# Tuning a minibinder against Peptidase M23

The starting design is a 90-residue minibinder modelled against Peptidase M23 from Corynebacterium.

Target sequence: MITFDEAVEKVFHHRGPLAGAAETETHWLFSASRPDNSIGPTLVNRETGEIEQYDTNPKNWRPVLKQFRAQEPKQMPIPEEFYEEPEHIKAP

Starting design: QKQQRRSRKQPKLTKKQLKKRLKKIKKQLKKLMKGNPPYSQLVDEQSARELIGVVFNFITKLVFFGLDPEEAEDIAEELHDVVEDEEEQQ

A model of the two together, with the target as the first chain:
Amino acid sequence: MITFDEAVEKVFHHRGPLAGAAETETHWLFSASRPDNSIGPTLVNRETGEIEQYDTNPKNWRPVLKQFRAQEPKQMPIPEEFYEEPEHIKAP
Amino acid sequence: QKQQRRSRKQPKLTKKQLKKRLKKIKKQLKKLMKGNPPYSQLVDEQSARELIGVVFNFITKLVFFGLDPEEAEDIAEELHDVVEDEEEQQ
């Protein structure tokens, strides 16, 4: 079992700056500030501390997000040192 | 420690505002694809790939707010299928 702050640091080294997170009983879900069109959602198992990285194939991530959402996730603030405003508006 | 930071207030979104954003994403998808749904041809693969990233970020925000992401996920699936079909035509 790891803490949220430990998970944030691990995912920051894995994905770089973070834009948001949510918590369930079993997992955290993170969004990166700098999207990569080749990788999908990033989760952390709260029990093991393992990063569970999915690709962009919806068949792989839709069931995972459905299960995560069913656990009624709560938003978790990203510590300022790991936070960056999402870069989502570059060009029309 | 007092550092220069990207100090912008995280926007507060409502269900209404998220549905409005979803409509904008659907319009962008229609511009990238020729024809009506189901879309039959990709107009610009690079723009479709970039739109996948935008839609995925939006899906994640819906999940963070405890909102149903199904429509946005359907759009992402359509984009993924179109991009995959273009690669198979190689």
């Amino acid at each position: 079992m790891i803490t949220f702050d430990e998970a944030v640091e691990k995912v920051f080294h894995h994905r770089g700056p973070l834009a948001g997170a949510a918590e369930t009983e079993t997992h955290w879900l993170f969004s990166a500030s700098r999207p990569d069109n080749s990788i999908g959602p990033t989760l952390v198992n709260r029990e093991t501390g393992e990063i569970e990285q999915y690709d962009t194939n919806p068949k792989n991530w839709r069931p995972v997000l459905k299960q995560f959402r069913a656990q009624e996730p709560k938003q978790m603030p990203i510590p300022e040192e790991f936070y960056e405003e999402p870069e989502h508006i570059k060009a029309p | 420690q007092k550092q220069q930071r990207r100090s912008r207030k995280q926007p507060k979104l409502t269900k209404k505002q998220l549905k409005k954003r979803l409509k904008k994403i659907k319009k962008q998808l229609k511009k990238l694809m020729k024809g009506n749904p189901p879309y039959s041809q990709l107009v610009d693969e690079q723009s479709a790939r970039e739109l996948i990233g935008v839609v995925f970020n939006f899906i994640t925000k819906l999940v963070f707010f405890g909102l149903d992401p199904e429509e946005a996920e359907d759009i992402a699936e359509e984009l993924h299928d179109v991009v995959e079909d273009e690669e198979e035509q190689q």

The binder sits mainly on two helices. Helix 3 lays F56, T60, V63 and F64 across the target's strands, while helix 4 rests against target W61 and turns E73, D74 and E77 toward target R62.

All structures and effects on binding here are computed, not measured, and reflect how a structure prediction model judges the interface. Each round makes one or two swaps in the parent, the best design so far. Residues belong to the binder unless marked as the target's.

## The outskirts and the strand patch

Round 1 makes L42->V in helix 2, where leucine has no lasting contact with the target. The swap is predicted to be neutral and is dropped. Valine makes no stable contact either, which may be why.

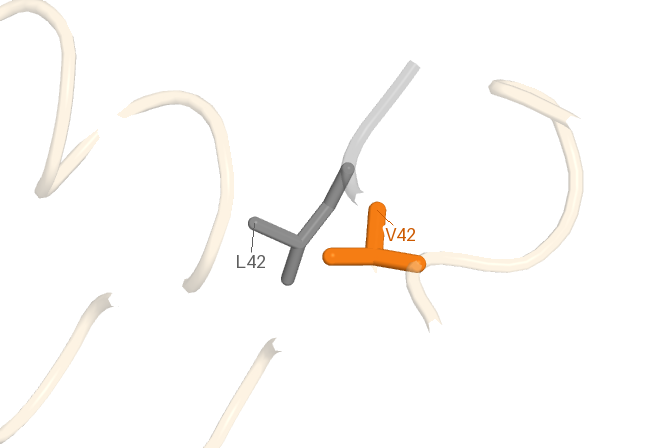
L42->V, with the old binder overlaid on the new pose and no target residue near enough to draw; close-ups show old side chains gray, new ones orange and target residues blue. Each close-up shows one of several predicted models, with close polar atoms joined by dashes; the description keeps to bonds found in a majority of the models.

Round 2 tries R6->K at a loop arginine that grazes target Y83. Affinity is expected to stay level, so the parent stands. Lysine keeps the charge but finds no partner, suggesting that the glancing contact matters little.

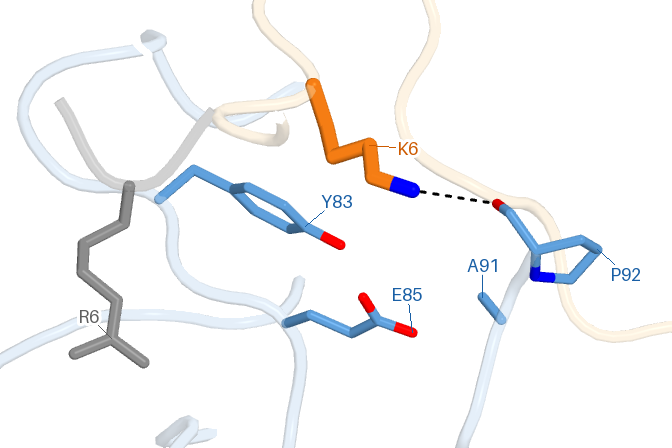
R6->K, overlaid on the new pose, with target Y83, E85, A91 and P92.

Round 3 combines L42->V + F64->I. L42 has no regular partner, whereas F64 covers target G20, A21, A22, L29, F30 and S31 and reaches target Q75. The pair outperforms in silico and becomes the parent. V42 remains unengaged, and I64 holds the strand patch but gives up target F30 and Q75. Since L42->V alone is neutral, the gain probably involves I64, though the contacts do not explain it.

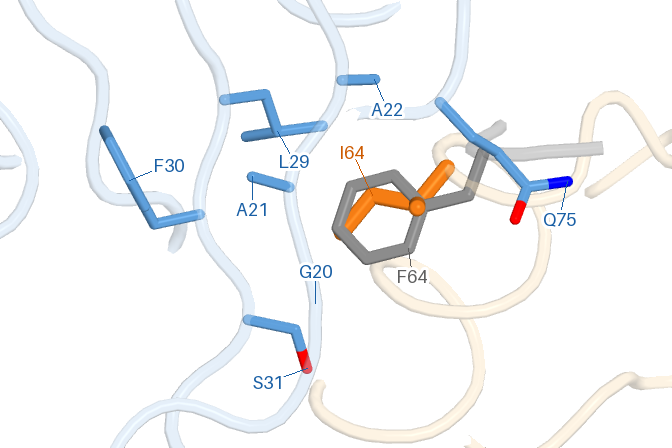
F64->I with target G20, A21, A22, L29, F30, S31 and Q75.

In round 4, S7->N replaces a loop serine that brushes target E80. The predicted effect is neutral, and serine stays. Asparagine settles on nothing, so this polar exchange seems peripheral.

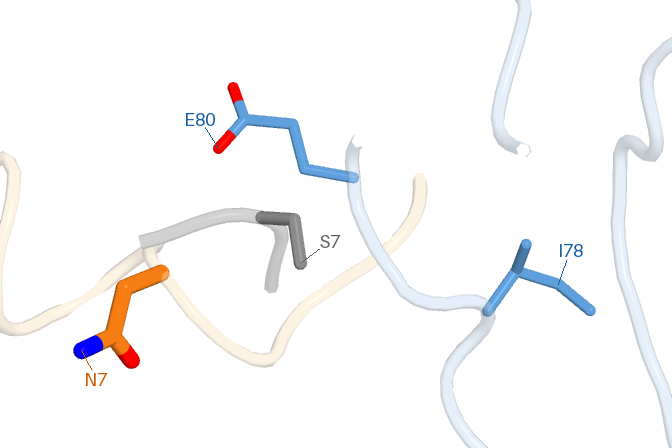
S7->N with target I78 and E80.

## The middle of helix 3

Round 5 makes F56->V, where the ring lies against target G40, P41 and W61. This is predicted to be beneficial and is carried forward. Valine keeps those partners, while K61 gains a hydrogen bond to target H88, I64 reaches target F30, and E77 presses against target R62. A smaller side chain may let the binder seat more closely.

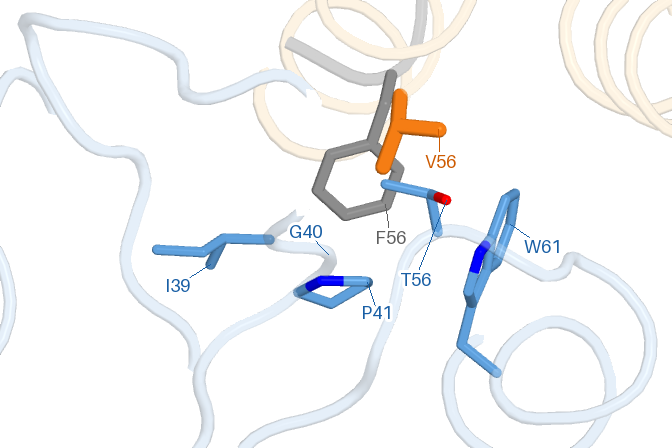
F56->V with target I39, G40, P41, T56 and W61.

Round 6 tests I52->L at a residue touching target T56. It performs on a par with the parent in silico and is set aside. Leucine meets the same threonine, as V56 now does, while K61 loses its bond to target H88. Either aliphatic shape appears to serve.

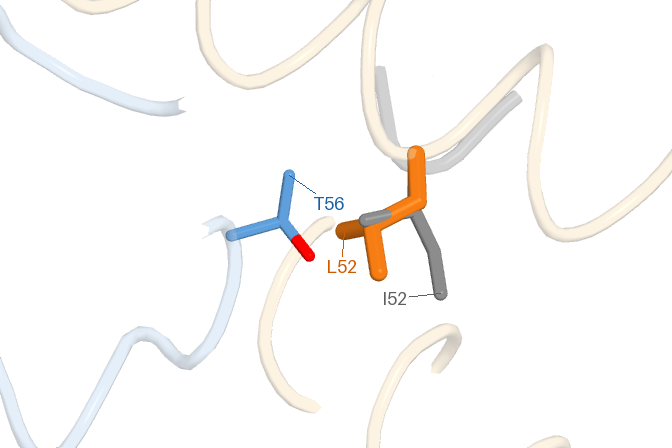
I52->L with target T56.

## The acidic face of helix 4

Round 7 applies E73->D to a glutamate that leans on target W61 and R62 and forms a salt bridge with that arginine. The swap is expected to reduce affinity, so E73 stays. Aspartate keeps the bridge but loses the packing. The bridges from D68 to target R69 and from D74 to target R62 also go, as does E77's contact with target P58. Charge alone seems insufficient without glutamate's extra methylene.

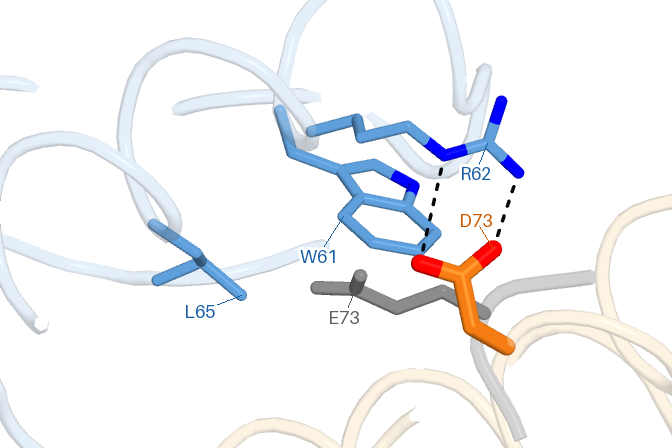
E73->D with target W61, R62 and L65.

Round 8 pairs E70->H + E73->Q. E70 only skims target R62, which E73 engages along with target W61. The variant underperforms in silico and is discarded. Both new residues hydrogen-bond to the arginine, and Q73 preserves the packing, but the salt bridge at 73 and K61's bond to target H88 disappear. Lost negative charge is a plausible cause, though neither swap is isolated.

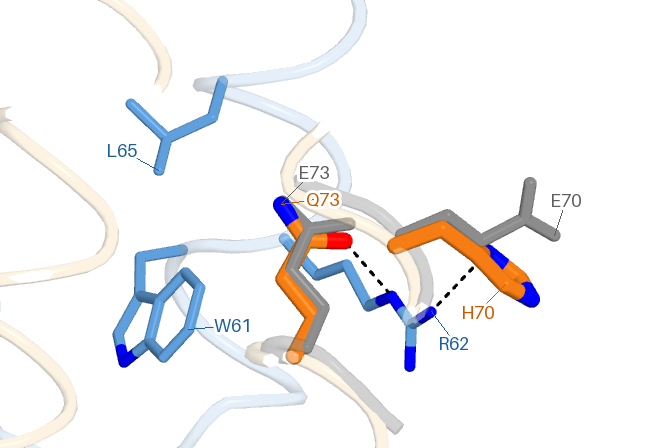
E70->H + E73->Q with target W61, R62 and L65.

In round 9, E77->D shortens a side chain that rests on target P58 and R62 and forms a salt bridge with the latter. This is predicted to be deleterious and is not kept. Aspartate retains the proline contact and the bridge but no longer packs against the arginine. H80 gains a hydrogen bond to target N57, and K61 loses its bond to target H88. Reach again appears to matter.

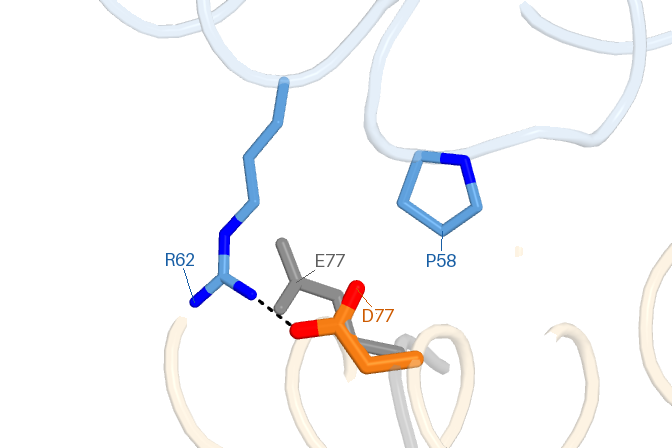
E77->D with target P58 and R62.

## Positions facing the target's loops

Round 10 makes N57->F + H80->F. Binder N57 touches target P35, and H80 lies against target N57 and P58. The pair is expected to hurt severely, and the parent stands. The binder can no longer be placed reliably, so new contacts cannot be read. Bulky nonpolar rings may suit these sites poorly, but either swap could be responsible.

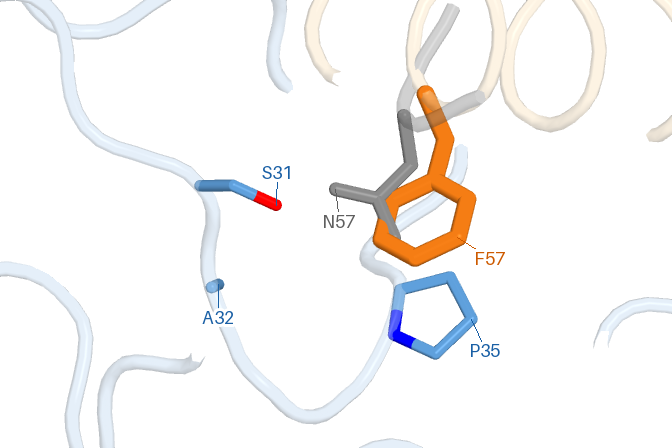
N57->F with target S31, A32 and P35.

Round 11 tries G53->L, where glycine just reaches target P35, D36 and N37. Affinity is expected to fall, so glycine remains. Leucine presses on target D36 and N37, and H80 hydrogen-bonds to target N57, but A76 leaves target W61. Hydrophobic bulk against this polar loop may nudge the binder off its seat.

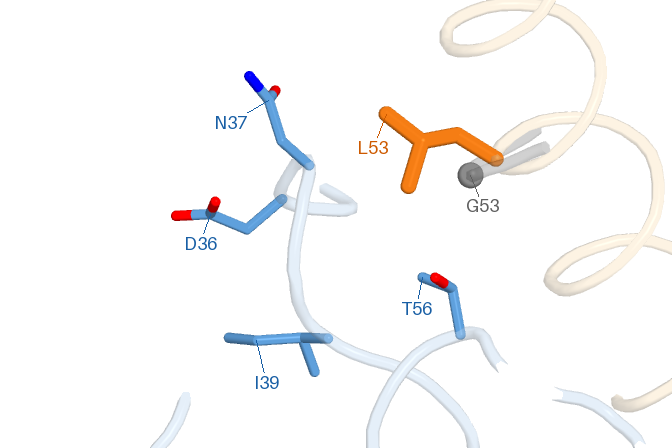
G53->L with target D36, N37, I39 and T56.

Round 12 makes Q46->L at a loop position with no consistent target partner. The swap is predicted to be strongly beneficial and joins the parent. Leucine has no such partner either, but the pose shifts: V42 meets target I89, R49 meets target N37, and Q10 releases target I78 and Y83. The effect is probably indirect, perhaps through how the loop arranges the neighbouring helices.

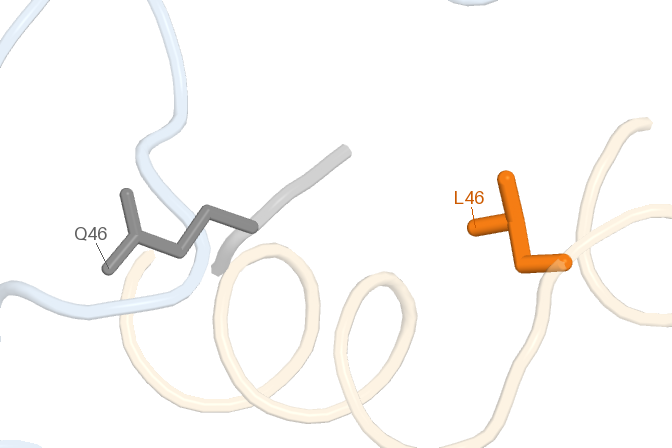
Q46->L, overlaid on the new pose, with no target residue near enough to draw.

In round 13, V42->I enlarges the valine now resting on target I89. The prediction is neutral, and V42 stays. Isoleucine touches both target H88 and I89, but the extra contact apparently adds little.

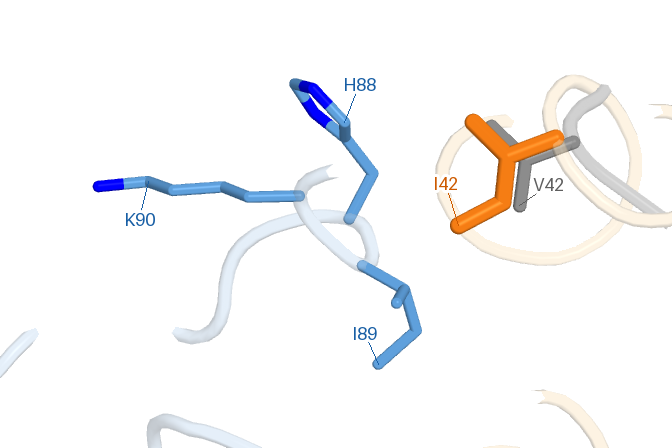
V42->I with target H88, I89 and K90.

Round 14 combines Q41->Y + V54->W. Q41 lacks a stable contact, while V54 sits against target I89. The pair matches the parent in silico and is not adopted. Y41 stays unengaged, and W54 moves to target P35 and E87, possibly an even trade.

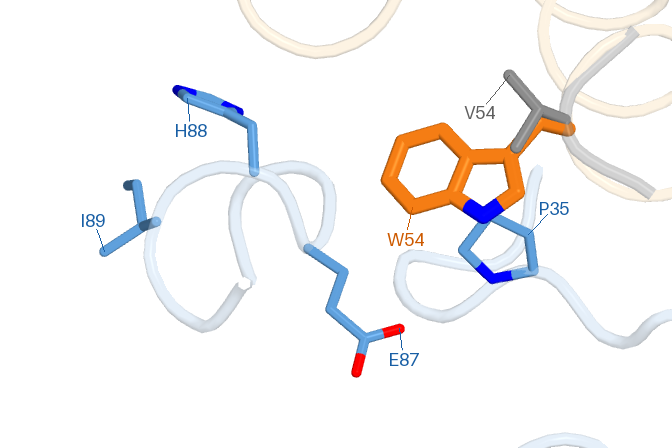
V54->W with target P35, E87, H88 and I89.

Round 15 tests V54->I on the same valine beside target I89. It is expected neither to help nor to hurt, leaving the parent unchanged. Isoleucine also switches to target P35, suggesting room for hydrophobic residues of several sizes.

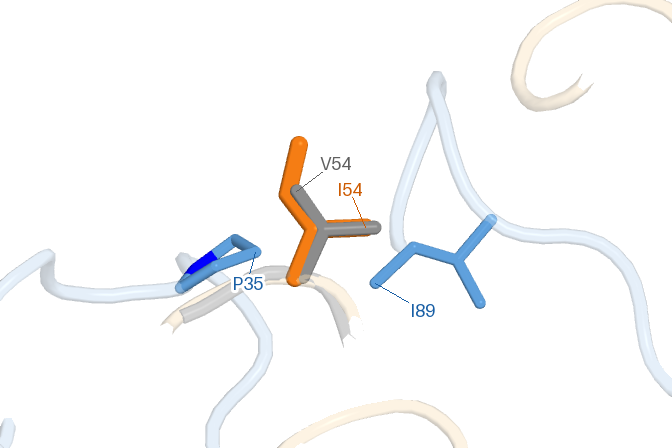
V54->I with target P35 and I89.

## The strand patch and the rim

Round 16 pairs S7->L + I64->F. In this parent, S7 touches and hydrogen-bonds to target K59, and I64 covers the strand patch. The combination is predicted to be neutral and is dropped. L7 lets go, while F64 covers the patch and adds packing and a backbone hydrogen bond with target Q75. E77 gains a salt bridge to target K59, and V56 loses target W61. Gains and losses may cancel, so isoleucine's advantage at 64 could depend on context.

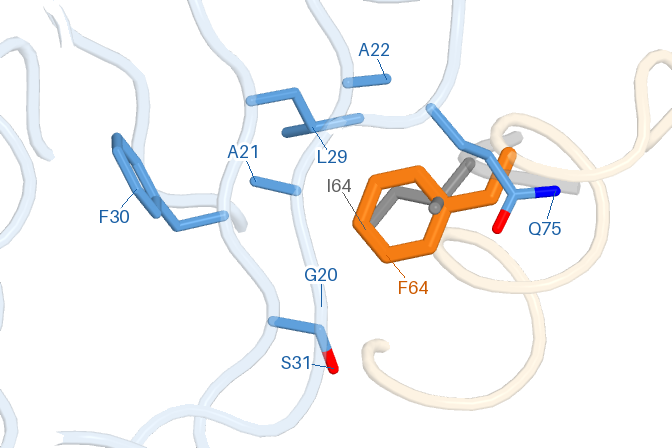
I64->F with target G20, A21, A22, L29, F30, S31 and Q75.

Round 17 makes V56->Y, where valine nestles against target G40, P41 and W61. The variant underperforms in silico, so valine stays. Tyrosine keeps the glycine and proline but misses the tryptophan, and I64 loses target L29. Together with round 5, this suggests that an aromatic ring is too bulky here.

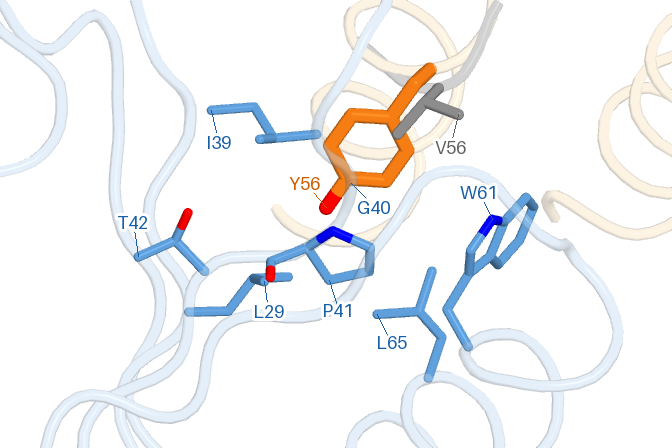
V56->Y with target L29, I39, G40, P41, T42, W61 and L65.

Round 18 tries Q41->E at a helix 2 glutamine with no regular target contact. No real change in affinity is expected, and the parent stands. Glutamate finds no partner either, which probably leaves its charge with little to do.

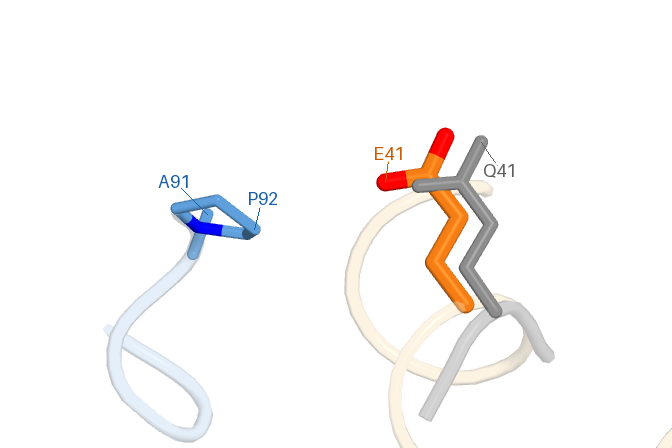
Q41->E with target A91 and P92.

## The whole interface

The best design carries L42->V + Q46->L + F56->V + F64->I. It far outperforms the start in silico, and its interface is predicted with confidence.

Final design: QKQQRRSRKQPKLTKKQLKKRLKKIKKQLKKLMKGNPPYSQVVDELSARELIGVVVNFITKLVIFGLDPEEAEDIAEELHDVVEDEEEQQ

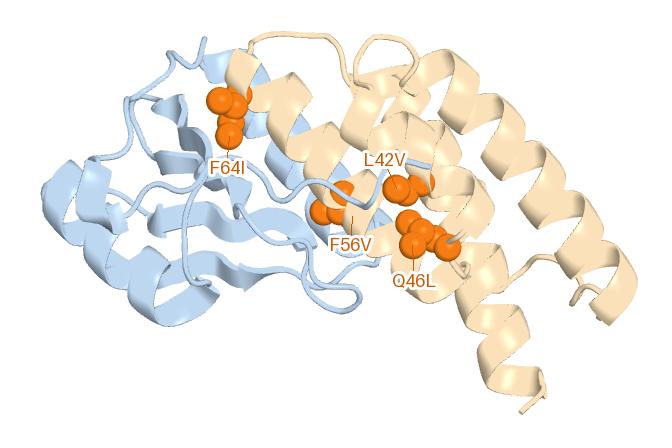
The final complex, with the target pale blue, the binder pale orange and side chains that differ from the start as orange spheres.

The predictions favor a compact, largely hydrophobic helix 3 face against the target's strands: valine rather than an aromatic at 56, alongside T60, V63 and isoleucine at 64, where phenylalanine may also serve. On helix 4, they favor glutamates at 73 and 77, long enough to pack beside target W61 and P58 while pairing with target R62. Leucine is preferred to glutamine at 46, apparently for its effect on the pose, while 41, 42, 52 and 54 tolerate the alternatives tried.

The predictions argue against shortening those glutamates, removing negative charge around target R62, crowding the target's loop with leucine at 53, and placing phenylalanines at 57 and 80 together.